# Substitutions in a minibinder against a DUF4406 protein

A tyrosine on the last strand of the target, one residue from the end of the chain, is the landmark of this site. The target is a DUF4406 domain-containing protein from Longicatena caecimuris, possibly just one domain of it, and the binder is a 70-residue miniprotein.

Target sequence: MKIYIAGSVTYSCAYKIEFEDTVQRLKSLGCDVLNPVRSEVKGYKRRIDEGLKKLIQCDAIYLIRGYENSEDAKLELQYAKTVGLMIIYG

Starting binder: QRRSARAERFARRLERQLSKAQGVSERSIEQLGPGVWRVYARTSDGRRFVVVITAKDDEVYLDIEEIPPQ

The predicted pose of the binder on its target:
Amino acid sequence: MKIYIAGSVTYSCAYKIEFEDTVQRLKSLGCDVLNPVRSEVKGYKRRIDEGLKKLIQCDAIYLIRGYENSEDAKLELQYAKTVGLMIIYG
Amino acid sequence: QRRSARAERFARRLERQLSKAQGVSERSIEQLGPGVWRVYARTSDGRRFVVVITAKDDEVYLDIEEIPPQ
């Protein structure tokens, strides 16, 4: 089972730590997880395209609390709903 | 209700995967109700987790809590 982790992507240290903690908890519990592309030097379109390529490989999208504040995560959620991936709320 | 069946199948698949995870030295599973499972897992490095998986409508809710060392 492969899970795409979506959430608010910011430069704040607190958010980055929360995102990494979620990844590590799921990995420790045996989940195969994919992260969104994190690169501020890439254009928005390329970042989204690369993220969707990862998302399409997954069985589910995992939404970190506060994902509503991320335009990337909201777009990824809409894609997941459209193609029928399972939606997991964290 | 097809929404419930799909989400329940996914949640049961996830519960079984967590129960069989490599590096887990202790685990127990309890169904708390229709579509709700609780998984206790202790990894080989001594970390302990309680995971509650809830299938509701056509979605899944996953609550992972690490139990601090005593």
């Amino acid at each position: 089972m492969k899970i795409y982790i979506a959430g608010s992507v910011t430069y704040s240290c607190a958010y980055k730590i929360e995102f990494e903690d979620t990844v590590q908890r799921l990995k420790s519990l045996g989940c195969d997880v994919l992260n969104p592309v994190r690169s501020e030097v890439k254009g928005y379109k390329r970042r989204i395209d690369e993220g969707l390529k990862k998302l399409i490989q997954c069985d589910a999208i995992y939404l970190i609390r506060g994902y509503e504040n991320s335009e990337d995560a909201k777009l990824e959620l809409q894609y997941a709903k459209t193609v029928g991936l399972m939606i997991i709320y964290g | 209700q097809r929404r419930s069946a799909r989400a329940e199948r996914f949640a049961r698949r996830l519960e079984r995967q967590l129960s069989k995870a490599q590096g887990v030295s202790e685990r127990s599973i309890e169904q708390l109700g229709p579509g709700v499972w609780r998984v206790y897992a202790r990894t080989s490095d001594g970390r302990r987790f309680v995971v509650v998986i809830t299938a509701k409508d056509d979605e899944v809710y996953l609550d992972i809590e690490e139990i601090p060392p005593q």

All structures and outcomes here are computational predictions about the interface, not measurements.

At the start, the binder's strand 4 pairs with the backbone of the target's Ile87 and Tyr89, while helix 1 lies over the target's Met1 and Met86. Each design is compared with the parent sequence, the best so far, and its substitutions are dropped unless it becomes the new parent. Residues belong to the binder unless identified as the target's.

## Design 1: R13I/Y61V/L62N

Problem: What happens with R13I in helix 1 and Y61V/L62N in strand 4?

Solution: Predicted affinity is far lower, and no reliable complex emerges. In the parent, Arg13 forms a salt bridge with the target's Asp59, Tyr61 rests on its Tyr89, and Leu62 on its Tyr62 and Ile88. Polar asparagine may suit that last, nonpolar patch poorly, though any of the three could contribute.

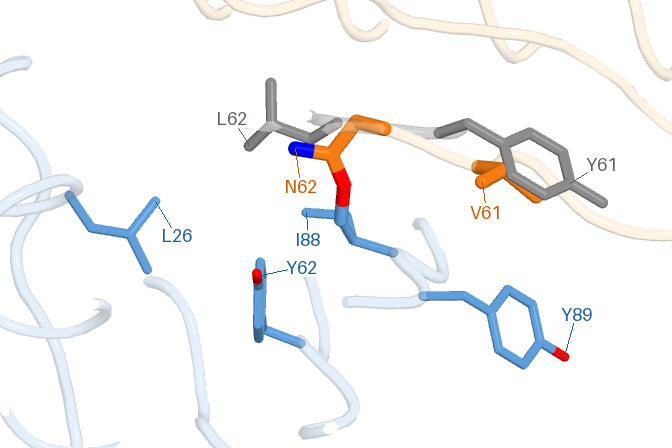
L62N and Y61V near the target's Tyr62, Ile88 and Tyr89, with old side chains gray, new ones orange and target residues blue. In every panel, a dashed line is a polar contact in that particular model; the text follows the consensus of the predictions, so the two can differ.

## Design 2: A21V/V51I/E59M

Problem: How does the binder fare with the nonpolar substitutions A21V/V51I/E59M?

Solution: The modelled interaction gets weaker. Ile51 gains packing on the target's Leu29, and loop position 21 stays marginal. Met59, however, gives up glutamate's hydrogen bond and packing with the target's Tyr89 and only grazes its Ile87, a plausible cost.

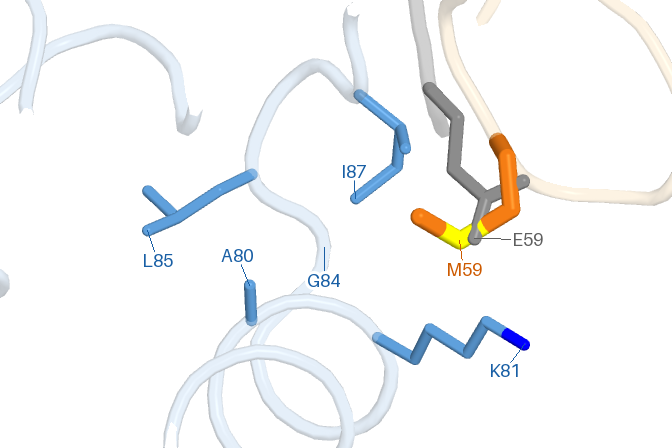
E59M near the target's Leu85 and Ile87, with the old binder laid onto the new pose.

## Design 3: R47K/D58F

Problem: What follows from R47K in strand 3 and D58F in a loop?

Solution: This design is predicted to bind far worse. Lys47 loses arginine's faint contact with the target's Ser28, and Phe58, like aspartate, only brushes its Met86. Elsewhere, Phe49, Val60 and Ile64 lose packing on the target's Leu29, Ile88 and Leu26, respectively. The local contacts do not explain this wider loosening.

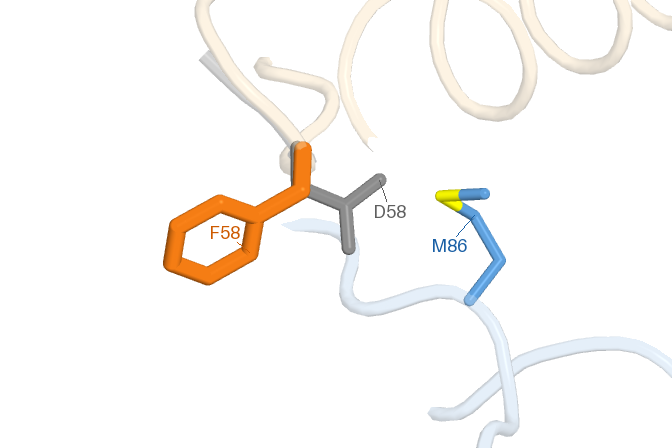
D58F beside the target's Met86.

## Design 4: F10L/L18I

Problem: Both F10L and L18I keep helix 1 hydrophobic. What is their effect?

Solution: Predicted affinity is lower. Leu10 retains contact with the target's Met1, Met86 and Ile88 but misses its Asp59 and Ala60, which the phenylalanine ring reaches. Ile18 still meets the target's Leu29. Reduced coverage is a likely cause, although β-branched isoleucine is also less suited to a helix.

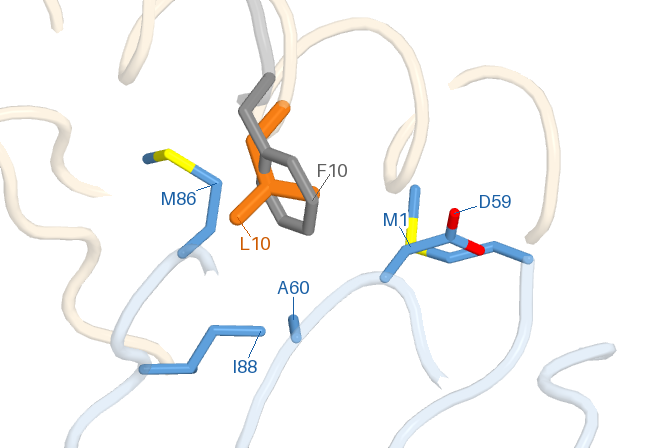
F10L among the target's Met1, Asp59, Ala60, Met86 and Ile88.

## Design 5: R47Q/D58L/L62K

Problem: How does R47Q/D58L/L62K compare with the parent sequence?

Solution: The modelled interaction gets much weaker, with no dependable pose. Arg47 and Asp58 hardly touch the target in the parent, whereas Leu62 sits against its Tyr62 and Ile88. Burying a lysine charge there may be costly, but this is also another change to positions 47 and 58, as in design 3.

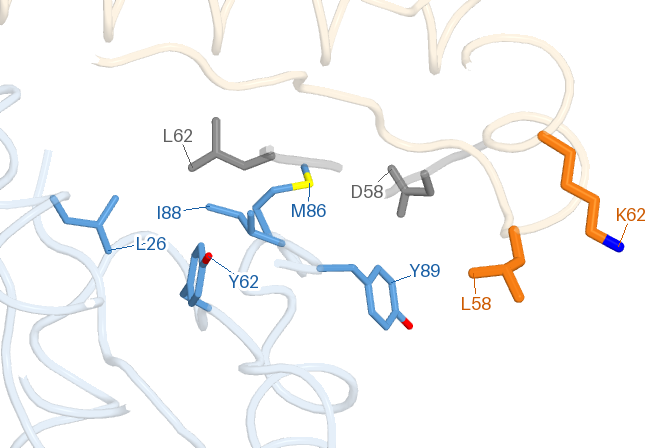
L62K and D58L near the target's Tyr62, Met86 and Ile88, with the variant laid onto the earlier design's pose.

## Design 6: L18E/A21S/L62A

Problem: What does L18E/A21S/L62A do to predicted affinity?

Solution: It stays about the same. Glu18 and Ser21 make no steady target contact, and Ala62 keeps only the backbone hydrogen bonding to the target's Tyr89. Phe10 and Leu14 also lose some packing. Perhaps in compensation, Arg27 engages the target's Leu29 and Ile64 reaches its Tyr62. Position 62 can therefore be small in this setting, suggesting that any trouble with asparagine and lysine lies in their polarity.

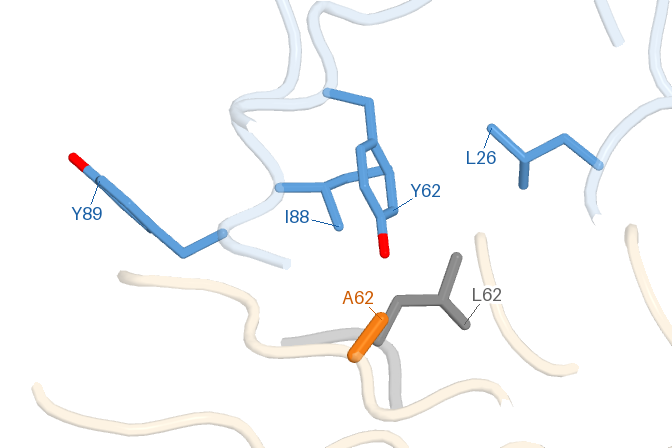
L62A near the target's Tyr62, Ile88 and Tyr89.

## Design 7: L14Y/E59D/V60L

Problem: What results from L14Y in helix 1 together with E59D/V60L in strand 4?

Solution: The binder is predicted to bind worse. Tyr14 keeps the target's Met1 and adds its Cys31, while Leu60 preserves valine's contacts. The shorter Asp59 still touches the target's Tyr89 but loses the hydrogen bond. That loss may matter, as may leucine's lower preference for strands.

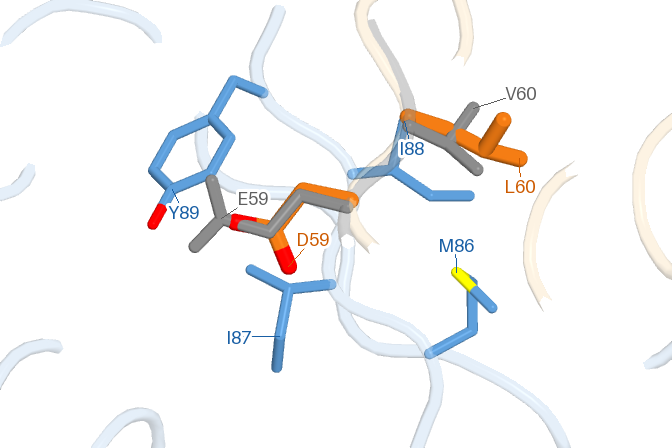
V60L and E59D beside the target's Met86, Ile87, Ile88 and Tyr89.

## Design 8: V60I/Y61R

Problem: How do the neighbouring strand substitutions V60I/Y61R fare?

Solution: Predicted affinity is essentially unchanged. Like valine, Ile60 lies against the target's Met86 and Ile88 and maintains strand pairing. Arg61 trades packing on the target's Tyr89 for a hydrogen bond to its Gly90 backbone, apparently an even exchange.

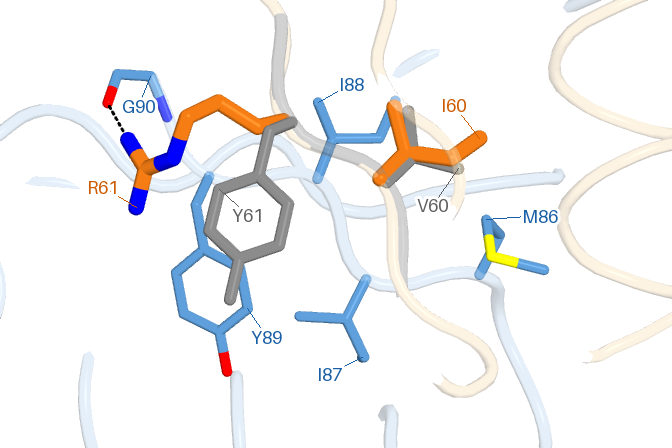
V60I and Y61R along the target's Met86 to Gly90.

## Design 9: A21L/F49R/I64K

Problem: What happens when A21L accompanies two new positive charges, F49R/I64K?

Solution: Predicted affinity is much lower, and the binder cannot be placed reliably. In the parent, Ala21 is peripheral, but Phe49 covers the target's Ser28 and Leu29, and Ile64 its Arg25, Leu26 and Leu29. The new charges probably suit these leucines poorly and may repel the target's arginine.

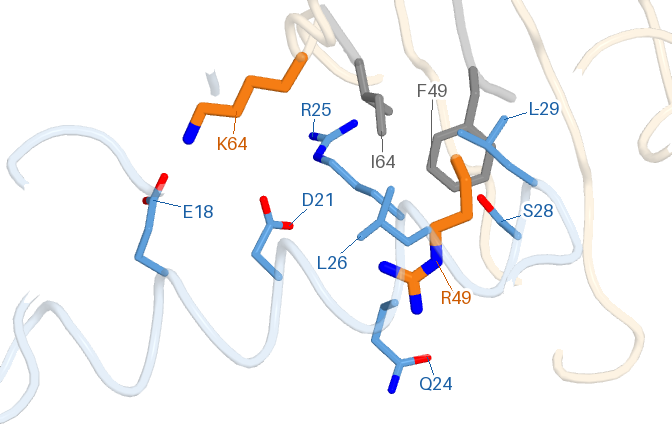
I64K and F49R near the target's Arg25, Leu26, Ser28 and Leu29.

## Design 10: A5E/G33A/S44K

Problem: What is the effect of A5E/G33A/S44K, spread over a helix, a strand and a loop?

Solution: The modelled interaction holds about level. None of these positions steadily touches the target before or after, which probably explains the indifference.

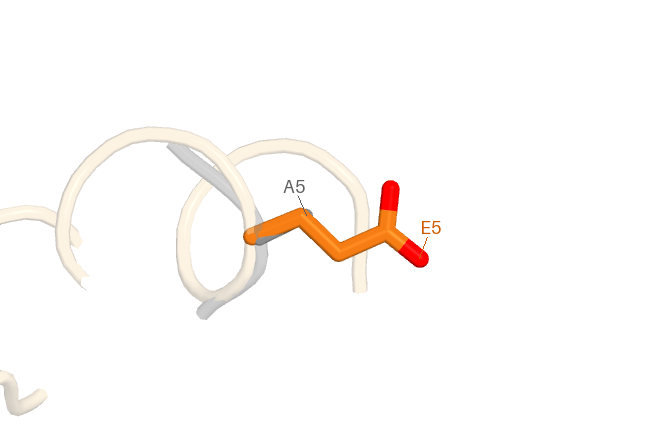
A5E, with no target residue close enough to draw.

## Design 11: L18M/V60I

Problem: What does V60I do when paired with L18M in helix 1?

Solution: The modelled interaction gets stronger, and this becomes the parent sequence. Met18 takes over leucine's contact with the target's Leu29, and Ile60 keeps valine's packing and backbone bonds. Flexible methionine or larger isoleucine may fit more snugly, but the contacts do not explain the gain. Phe10 even loses the target's Ile88, and Gln17 a hydrogen bond to its Met1 backbone.

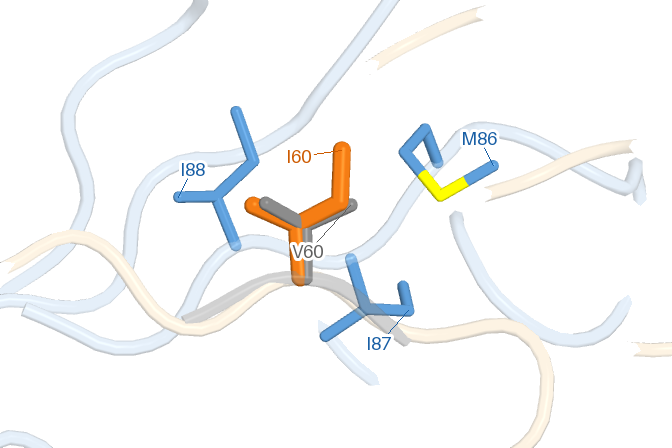
V60I against the target's Met86, Ile87 and Ile88.

## Design 12: V24L/S44E/E59F

Problem: How does the new parent respond to V24L/S44E in loops and E59F in strand 4?

Solution: Predicted affinity is higher, so all three substitutions are carried forward. Phe59 exchanges glutamate's hydrogen bond for packing across the target's Ile87 and Tyr89. A broad ring may cover this surface better than methionine or aspartate. Leu24 still only skims the target's Ser28, and position 44 stays out of contact.

Elsewhere, Val51 packs against the target's Leu29 and Glu66 forms a salt bridge with its Arg25, although Arg47 also approaches that positive charge. The gain cannot be assigned to Phe59 alone.

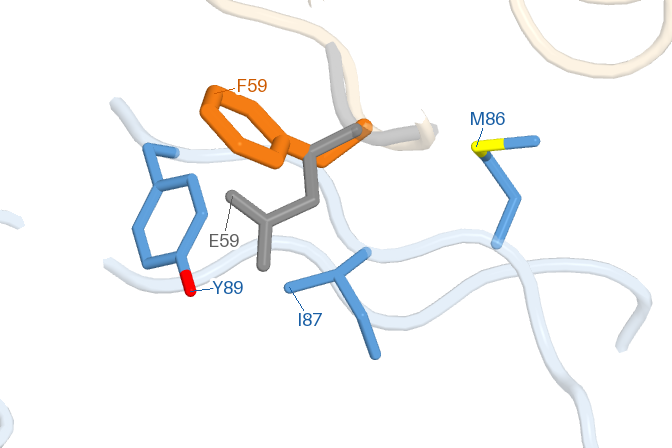
E59F beside the target's Met86, Ile87 and Tyr89.

## Design 13: F49K/I64F

Problem: What happens when F49K/I64F removes a ring from strand 3 and adds one to strand 4?

Solution: This design is predicted to bind much worse. Lys49 hydrogen-bonds to the target's Ser28 but abandons phenylalanine's packing on its Arg25 and Leu29. Phe64 touches both of those, yet loses the target's Leu26. As in design 9, the likely problem is poorer nonpolar coverage of this helix.

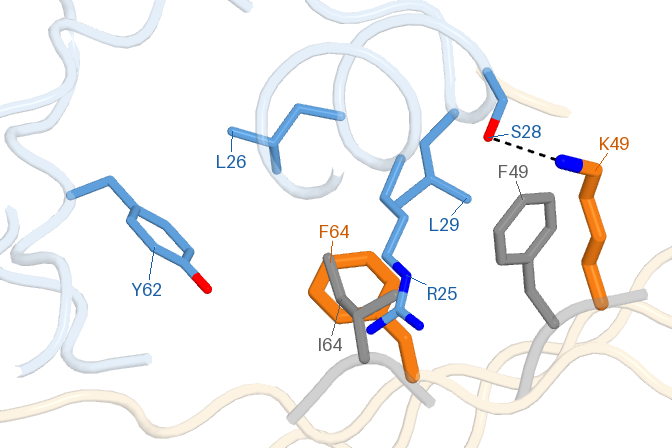
I64F and F49K near the target's Arg25, Leu26, Ser28 and Leu29.

## Design 14: E8R/Y61R

Problem: How does Y61R fare alongside E8R in helix 1?

Solution: Predicted affinity hardly moves. Position 8 remains out of contact, and Arg61 again swaps the target's Tyr89 for its Gly90 backbone. The Glu66 salt bridge disappears while Ala7 meets the target's Met86, so that bridge seems dispensable.

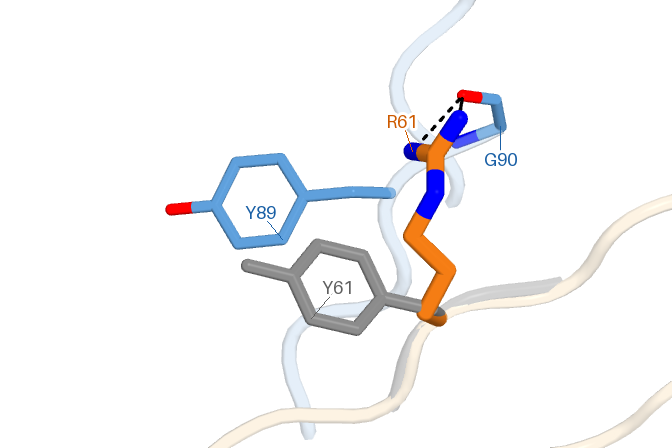
Y61R near the target's Tyr89 and Gly90.

## Design 15: R13N/M18W

Problem: What follows from R13N/M18W, both in helix 1?

Solution: The modelled interaction gets far weaker. Trp18 keeps the target's Leu29, hydrogen-bonds to its backbone and reaches the target's Cys31. Asn13 largely loses arginine's packing on the target's Met1, and the Glu66 salt bridge goes. The shorter residue 13 or strain from bulky tryptophan may outweigh the added contacts.

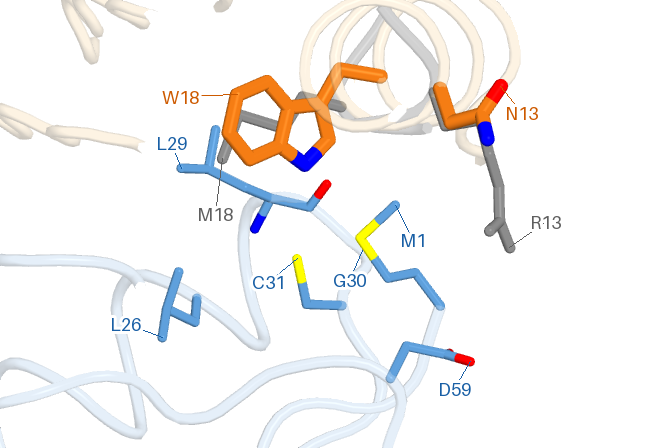
M18W and R13N near the target's Met1, Leu29, Cys31 and Asp59.

## Design 16: L14I/M18I/V51E

Problem: What is the outcome of L14I/M18I in helix 1 with V51E in strand 3?

Solution: Predicted affinity is far lower, with no trustworthy pose. In the parent, Leu14 touches the target's Met1, while Met18 and Val51 flank its Leu29. Glu51 may bury a charge, and two β-branched residues may unsettle the helix.

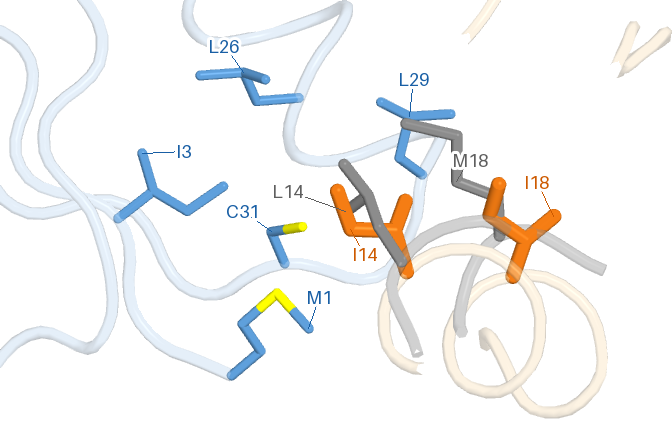
L14I and M18I near the target's Met1, Leu29 and Cys31.

## What the target wants

The best overall is design 12, carrying L18M/V24L/S44E/E59F/V60I. It has a confidently modelled interface and is predicted to bind better than the start.

Final binder: QRRSARAERFARRLERQMSKAQGLSERSIEQLGPGVWRVYARTEDGRRFVVVITAKDDFIYLDIEEIPPQ

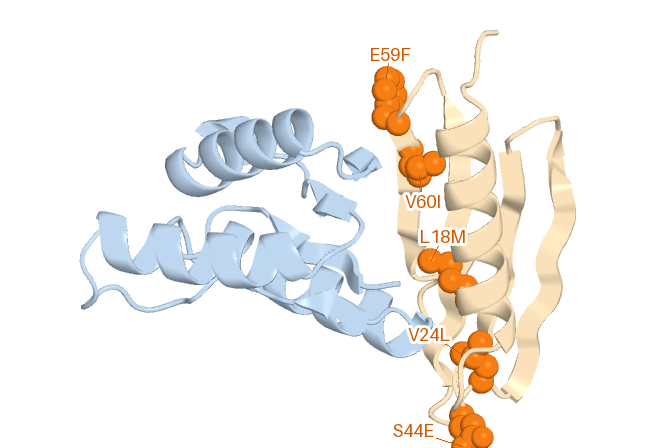
The final complex, with the target pale blue, the binder pale orange and side chains that differ from the start as orange spheres.

The predictions favor a paired strand surrounded by nonpolar packing, though grouped substitutions leave individual preferences tentative. Along the target's Met86 to Tyr89, they favor aromatic Phe59, β-branched Ile60 and nonpolar residue 62, with either tyrosine or arginine at 61. Around the target's Leu26 and Leu29, they favor hydrophobic Met18, Phe49, Val51 and Ile64. Over its Met1, they favor the broad ring of Phe10, long Arg13 and aliphatic Leu14.

They argue against charges at 49, 51 and 64, polar side chains at 62, isoleucine or tryptophan at 18, and changing 47 and 58 together. An added hydrogen bond is no assurance of higher predicted affinity, especially when packing is lost.